The target was CTO1 family protein C17G9.12c from Schizosaccharomyces pombe.

Target sequence: MLYIVDFDETITTYDTIHLLAEAVNKPEEWSVISDKYWQEYLAWREALPHSTTLTSYLPLLGGSRYLEEASIKRIEKSQYFSGLSEGALDNIVQLITLRAGFVEFINALVPDLRVSKTIFHVLSVNWSARVIEQTLLHHTDLTADLLCVHANDFDFDTSTNTTNGRILARNASSLLMNSTDKVREFRRIVQTDAVSSPLNVVYIGDSPTDFGCLQISPISILMRSNQKYYDILSRFEDVQLVDISEFPVQKAVPGKKIIYTCSDWCAIQKAFLA

Starting nanobody sequence: EVQLVESGGGLVQPGGSLRLSCAASGFTVSSNYMSWVRQAPGKGLEWIGRIYTSGRTSYNPSLKSLVTISRDNSKNTLYLQMNSLRAEDTATYYCARSQWYRTGSDYWGQGTTVTVSS

The two are predicted to dock like this:
Amino acid sequence: MLYIVDFDETITTYDTIHLLAEAVNKPEEWSVISDKYWQEYLAWREALPHSTTLTSYLPLLGGSRYLEEASIKRIEKSQYFSGLSEGALDNIVQLITLRAGFVEFINALVPDLRVSKTIFHVLSVNWSARVIEQTLLHHTDLTADLLCVHANDFDFDTSTNTTNGRILARNASSLLMNSTDKVREFRRIVQTDAVSSPLNVVYIGDSPTDFGCLQISPISILMRSNQKYYDILSRFEDVQLVDISEFPVQKAVPGKKIIYTCSDWCAIQKAFLA
Amino acid sequence: EVQLVESGGGLVQPGGSLRLSCAASGFTVSSNYMSWVRQAPGKGLEWIGRIYTSGRTSYNPSLKSLVTISRDNSKNTLYLQMNSLRAEDTATYYCARSQWYRTGSDYWGQGTTVTVSS
Repeated sequence: MLYIVDFDETITTYDTIHLLAEAVNKPEEWSVISDKYWQEYLAWREALPHSTTLTSYLPLLGGSRYLEEASIKRIEKSQYFSGLSEGALDNIVQLITLRAGFVEFINALVPDLRVSKTIFHVLSVNWSARVIEQTLLHHTDLTADLLCVHANDFDFDTSTNTTNGRILARNASSLLMNSTDKVREFRRIVQTDAVSSPLNVVYIGDSPTDFGCLQISPISILMRSNQKYYDILSRFEDVQLVDISEFPVQKAVPGKKIIYTCSDWCAIQKAFLA
Repeated sequence: EVQLVESGGGLVQPGGSLRLSCAASGFTVSSNYMSWVRQAPGKGLEWIGRIYTSGRTSYNPSLKSLVTISRDNSKNTLYLQMNSLRAEDTATYYCARSQWYRTGSDYWGQGTTVTVSS
């Protein structure tokens, strides 16, 4: 099994990216940046046409690239994230809690990871691959050689050993900002790891940034972090939502993509590792 | 399980005050960036303000003197206090769980209607 897994609200209980901004502790400066993004997002959201299919919805989500790029550019221009040490980033790890059953699931997977019977990747639009890596290494039996994180990361000034204010892609061809970017990197991961021996591919995510990968993955799991995301998918004419307890479905509805649903990692472990 | 329910809307006279409530369930208000947004009839969405996880607030500069956002973490409830209301403040008022890097991950209540009329 090749696992490709979202981080925020899929592995973690809460969205963690605000912890990065809070670690800088410049709340007035941060609010100027963050409020501008929200205002641009509101204008973009209002202009979205109605969609009845996931296939037609995904290009609309991809249309957000310009506002996501503008936000990153404002962050870099302000130098908001300049001057963070590795230790400051590592302290954030202690504030992160993991979704029920994840630690048990991943620790049960470690023996197969060591012998390459299974492969585990994180694919995230988060801004700190370091925080993702340290969270997983701190809470689980994973070692660095068993884990690959595809996300954004803070760039470091080697002369000061602190962040230089830039956000760069880590283990990705370019910045990961939206659903289209995740699909691009999902395909690169699958092409690389499936070349010599095809594994069944599982994508696990919780939010609209995951919807592109949920559409194209052979096995797709929605972690139910938010009823709205379930409701959005349930209205699409080309999607069939199925509780993970019914895995594997024997009869798919023609013309519909099966997306399995669960609320925790205990349900995934029961379906795949029992 | 995620739900936002706005209440407290209605008819109010010019110069009056009104307090809107937003009851949240299925997630913790204090762990998220929460916003108030309004839409006047035939107009676009207008951001009112936001409360951050720390409890710090920020406002649309054009509305800052008229509005106050607060929350009660024990009730998992967000509030919007509006003062010195004018006819142009007639709108549907929404609370939202705003996200700021994951496009399409915002969540909205159904809205509550405020009519400012003599």

All structures and binding effects described here were computed, not measured.

## Step 1: positions 56 and 99

With p.Arg56Ser and p.Gln99Met in the binder, predicted affinity was essentially unchanged. In CDR2, Arg56 had lain against target Pro27 and Glu28 and hydrogen-bonded to Ser31, whereas serine only grazed Pro27. In CDR3, Met99 picked up target Asp15. The effects may have been small or may have cancelled, and the starting design remained the current lead.

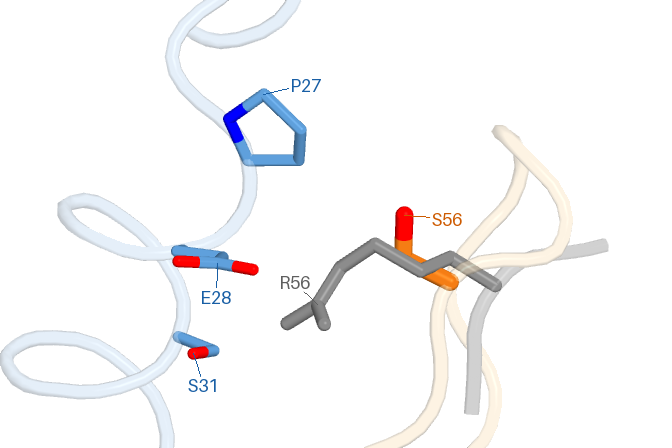
The p.Arg56Ser site, with the old side chain gray, the new one orange, and target Pro27, Glu28 and Ser31 blue. Each close-up shows one of several predicted models, with close polar atoms joined by dashes; only those that persist from model to model count as bonds in the text.

## Step 2: positions 99 and 104

Modelled binding suffered with p.Gln99His and p.Gly104Asp, and both were dropped. His99 settled against target Tyr37 and Tyr41, and Asp104 formed a salt bridge with target Lys228. However, binder Tyr101 lost its hydrogen bond to target Asp15 and its contacts with Ile17 and Val125. Replacing a flexible glycine may have distorted CDR3.

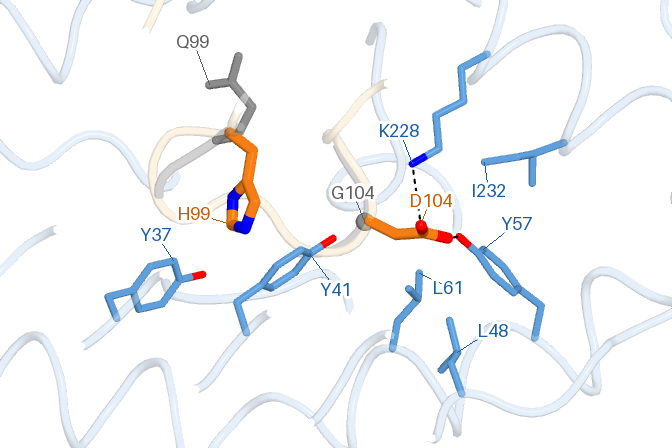
Mutations p.Gly104Asp and p.Gln99His, with target Tyr37, Tyr41, Tyr57 and Lys228.

## Step 3: positions 56 and 103

The prediction for p.Arg56Ser with p.Thr103Val was a loss, so the current lead stood. Valine kept threonine's packing against target Tyr41, Trp44 and Ser64 but had no hydroxyl to bond with Ser64. Ser56 again surrendered most of arginine's contacts, and binder Arg50 lost its salt bridge to target Asp35. Any of these losses could have contributed.

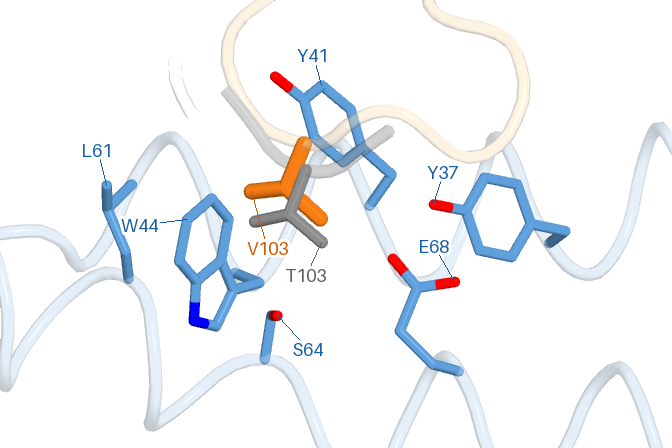
Mutation p.Thr103Val beside target Tyr41, Trp44 and Ser64.

## Step 4: positions 56 and 100

Once p.Arg56Ser and p.Trp100Phe were in, predicted affinity was slightly higher, and this became the current lead. Phe100 retained tryptophan's contacts with target Ile17, His18, Trp30 and Trp127 and added Ser34. Since Ser56 hardly reached the target, a better fit of the smaller ring seemed the likelier explanation, though it was not tested alone.

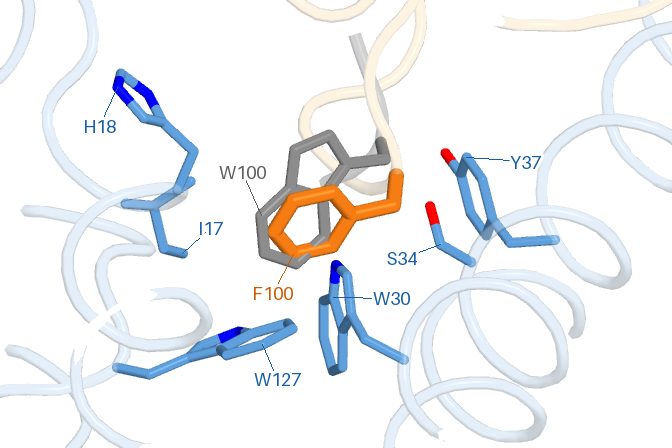
Mutation p.Trp100Phe among target Ile17, His18, Trp30, Ser34 and Trp127.

## Step 5: positions 32 and 100

With p.Asn32Tyr and p.Phe100Trp, computed binding weakened, and neither was kept. In CDR1, Tyr32 reached target Glu9, Tyr14 and Asp15, where asparagine had had no stable partner. Trp100 traded target Ser34 for Tyr37, and the CDR3 backbone lost hydrogen bonds to target Glu68 and Lys228, perhaps outweighing the gains.

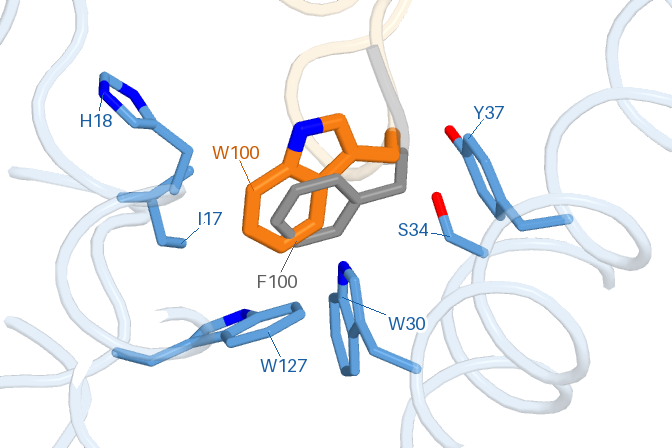
Mutation p.Phe100Trp with target Trp30, Ser34, Tyr37 and Trp127.

## Step 6: positions 53 and 100

The computed verdict on p.Thr53Ser with p.Phe100Trp was a loss, leaving the current lead in place. Ser53 preserved the hydrogen bond to target Glu22, so suspicion fell on Trp100, which shifted from target Ile17 and His18 toward Tyr37 and Ile75. Binder Thr103 again lost its backbone bond to target Glu68.

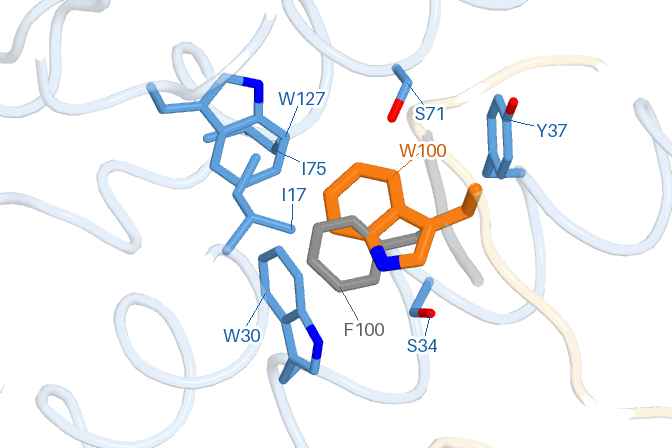
Mutation p.Phe100Trp with target Ile17, Trp30, Tyr37 and Ile75.

## Step 7: positions 100 and 103

After p.Phe100Trp and p.Thr103Ser, expected affinity was lower, and the pair was discarded. Trp100 touched the same target residues as phenylalanine, while Ser103 kept threonine's partners and added a hydrogen bond to target Tyr37. The contacts did not explain this result.

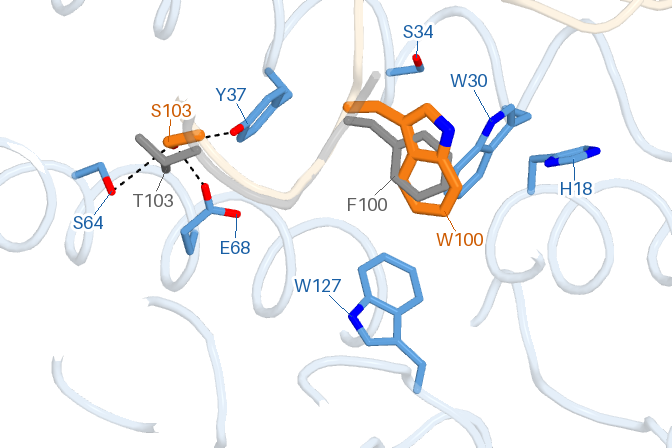
Mutations p.Thr103Ser and p.Phe100Trp, with target Trp30, Tyr37, Ser64 and Glu68.

## Step 8: positions 32, 99 and 100

With p.Asn32His, p.Gln99His and p.Phe100Trp, modelled binding suffered badly, and none was retained. Of the residues replaced, only Phe100 had made substantial target contacts. The new side chains could not be placed reliably, leaving the cause unresolved.

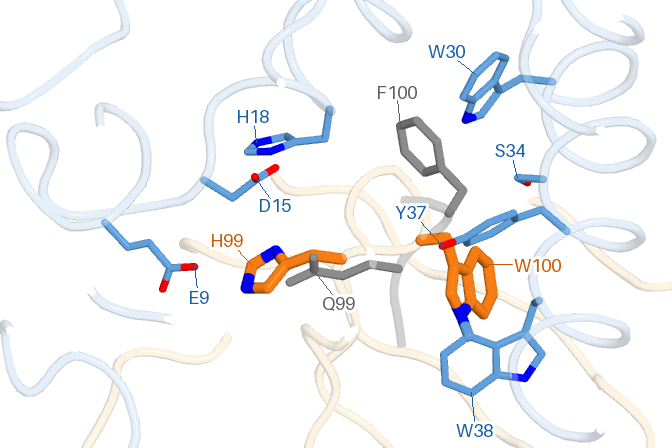
Mutations p.Phe100Trp and p.Gln99His, with target Asp15, Trp30, Tyr37 and Trp38.

## Step 9: positions 98 and 101

The prediction for p.Ser98Asp with p.Tyr101Ser was a gain, making this the current lead. Asp98 rested against target Trp38, as serine had. Ser101 gave up tyrosine's contacts with target Asp15, Ile17 and Val125, but hydrogen-bonded to Glu68, touched Trp127 and bonded to Tyr37 through its backbone. Binder Gln99 also engaged target Tyr37 and Tyr41. The smaller residue at 101 may have let the loop resettle, although Asp98 could have shared the credit.

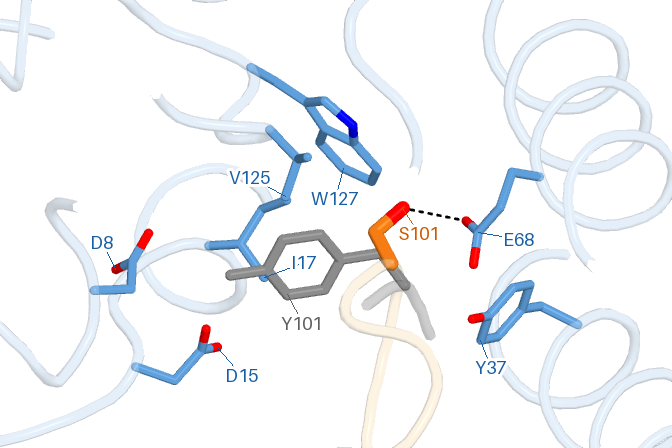
Mutation p.Tyr101Ser among target Asp15, Tyr37, Glu68 and Trp127.

## Step 10: positions 98, 100 and 101

Once p.Asp98Ser, p.Phe100Trp and p.Ser101Lys were in, predicted affinity was far lower, and all were rejected. Ser98 still met target Trp38, and Trp100 spread onto target Ile17, Ile33 and Ser71. Lys101 lost serine's hydrogen bonds and brought a charge near the hydrophobic target residues Ile17 and Trp127. Binder Gln99 also let go of target Tyr37, suggesting that added bulk had disrupted the loop.

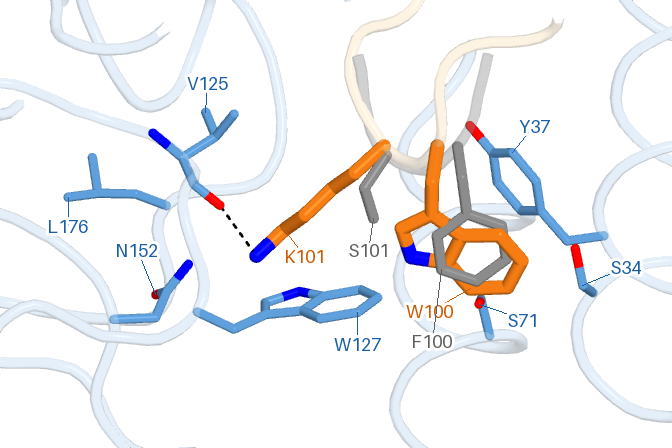
Mutations p.Phe100Trp and p.Ser101Lys, with target Tyr37, Ser71 and Trp127.

## Step 11: positions 98, 100 and 101 again

With p.Asp98Ser, p.Phe100Tyr and p.Ser101Trp, computed binding declined, and the current lead held. Tyr100 gained a hydrogen bond to target Ser71, but Trp101 lost serine's bonds to target Tyr37 and Glu68, and binder Gln99 again released that tyrosine. Similar damage had thus appeared without lysine's charge, pointing to bulk or to the removal of Asp98.

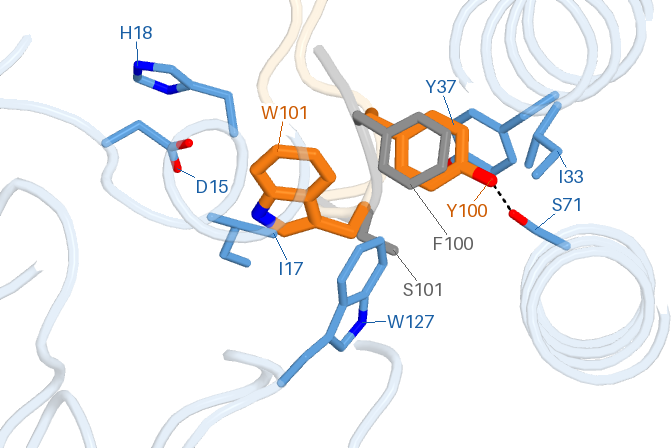
Mutations p.Phe100Tyr and p.Ser101Trp, with target Ile17, Tyr37, Ser71 and Trp127.

## Step 12: positions 54, 56, 100 and 102

The computed call on p.Ser54Lys, p.Ser56Arg, p.Phe100Val and p.Arg102His was a slight gain, and all four entered the current lead. Lys54 found no lasting partner, Arg56 formed a salt bridge with target Glu28, and Val100 nestled against target His18, Trp30 and Ser34.

Arg102 had paired with target Glu9, Asp15 and Asp206. His102, whose ring can both donate and accept hydrogen bonds, instead bonded to target Tyr37, Ser64 and Glu68, while binder Thr103 now lay by target Asp15. The loop had apparently shifted register, but no single mutation could be credited.

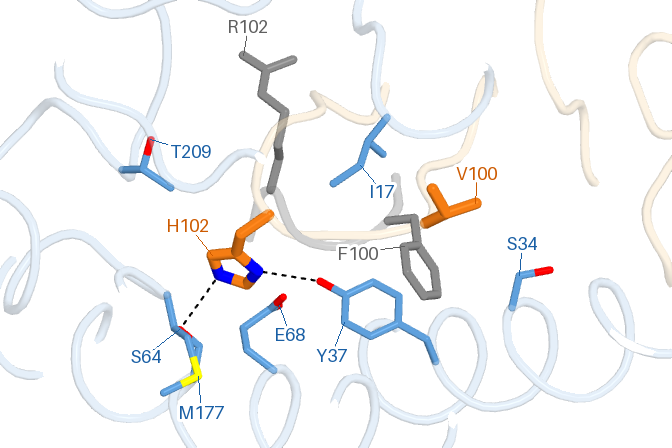
Mutations p.Arg102His and p.Phe100Val, with target Ser34, Tyr37, Ser64 and Glu68.

## Step 13: positions 98, 102 and 103

After p.Asp98Trp, p.His102Tyr and p.Thr103Glu, expected affinity fell sharply, and the variant was set aside. There was no trustworthy geometry to interpret. All three side chains had grown, and Glu103 put an acid where threonine had contacted target Asp8 and Asp15, so crowding and repulsion were plausible guesses.

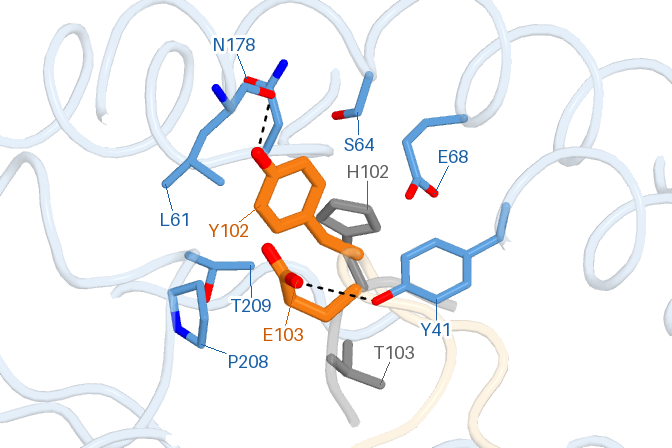
Mutations p.His102Tyr and p.Thr103Glu, with target Tyr41, Ser64, Glu68 and Thr209.

## Step 14: positions 101, 102 and 105

With p.Ser101Trp, p.His102Ser and p.Ser105Lys, modelled binding worsened, and none was adopted. Trp101 kept contact with target Ile17 and Trp127, and Lys105 gained salt bridges to target Glu9 and Asp206. Ser102, however, only brushed the target, and losing histidine's hydrogen-bond network probably cost more than the new charge pairs returned.

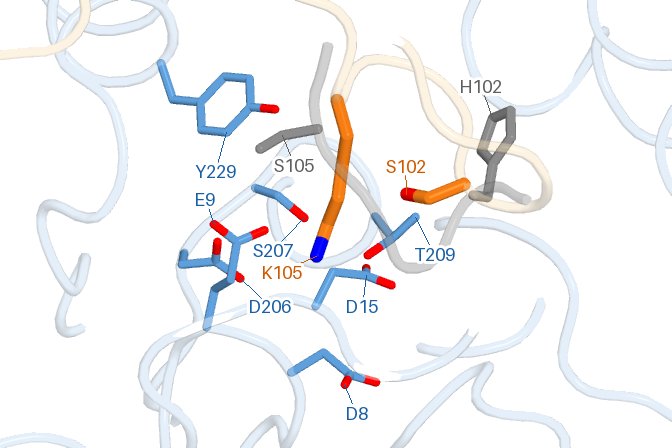
Mutations p.His102Ser and p.Ser105Lys, with target Glu9, Asp206, Thr209 and Tyr229.

## What the predictions favored

The best design came from step 12 and was predicted to bind far better than the starting nanobody. It carried p.Ser54Lys, p.Ser98Asp, p.Trp100Val, p.Tyr101Ser and p.Arg102His, with Arg56 restored.

Final sequence: EVQLVESGGGLVQPGGSLRLSCAASGFTVSSNYMSWVRQAPGKGLEWIGRIYTKGRTSYNPSLKSLVTISRDNSKNTLYLQMNSLRAEDTATYYCARDQVSHTGSDYWGQGTTVTVSS

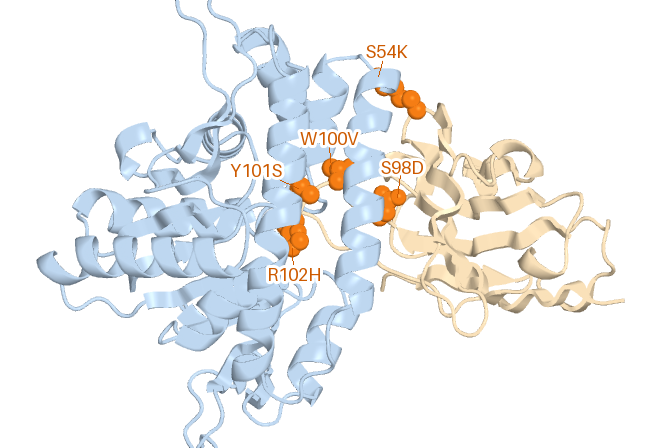
The final complex, with the target pale blue, the binder pale orange and the side chains that differ from the start as orange spheres.

Much of this confidently modelled interface rested on positions that were never varied. Binder Trp47 and Trp108 covered target Trp38 and Leu42, and binder Tyr33 met target Glu22 and Trp30. Binder Arg50, Tyr52 and Ser58 supplied polar partners for target Asp35, while binder Asp106 paired with target Arg45 and Lys228.

On that base, the predictions favored compact side chains in CDR3: aspartate at 98, a modest hydrophobe at 100, serine at 101, a hydrogen-bonding histidine at 102 and threonine at 103, with glycine retained at 104. They argued against tryptophan at 100, bulky residues at 101, and new contacts bought at the expense of the loop's existing hydrogen bonds. Because mutations always came in groups, each preference remained an inference.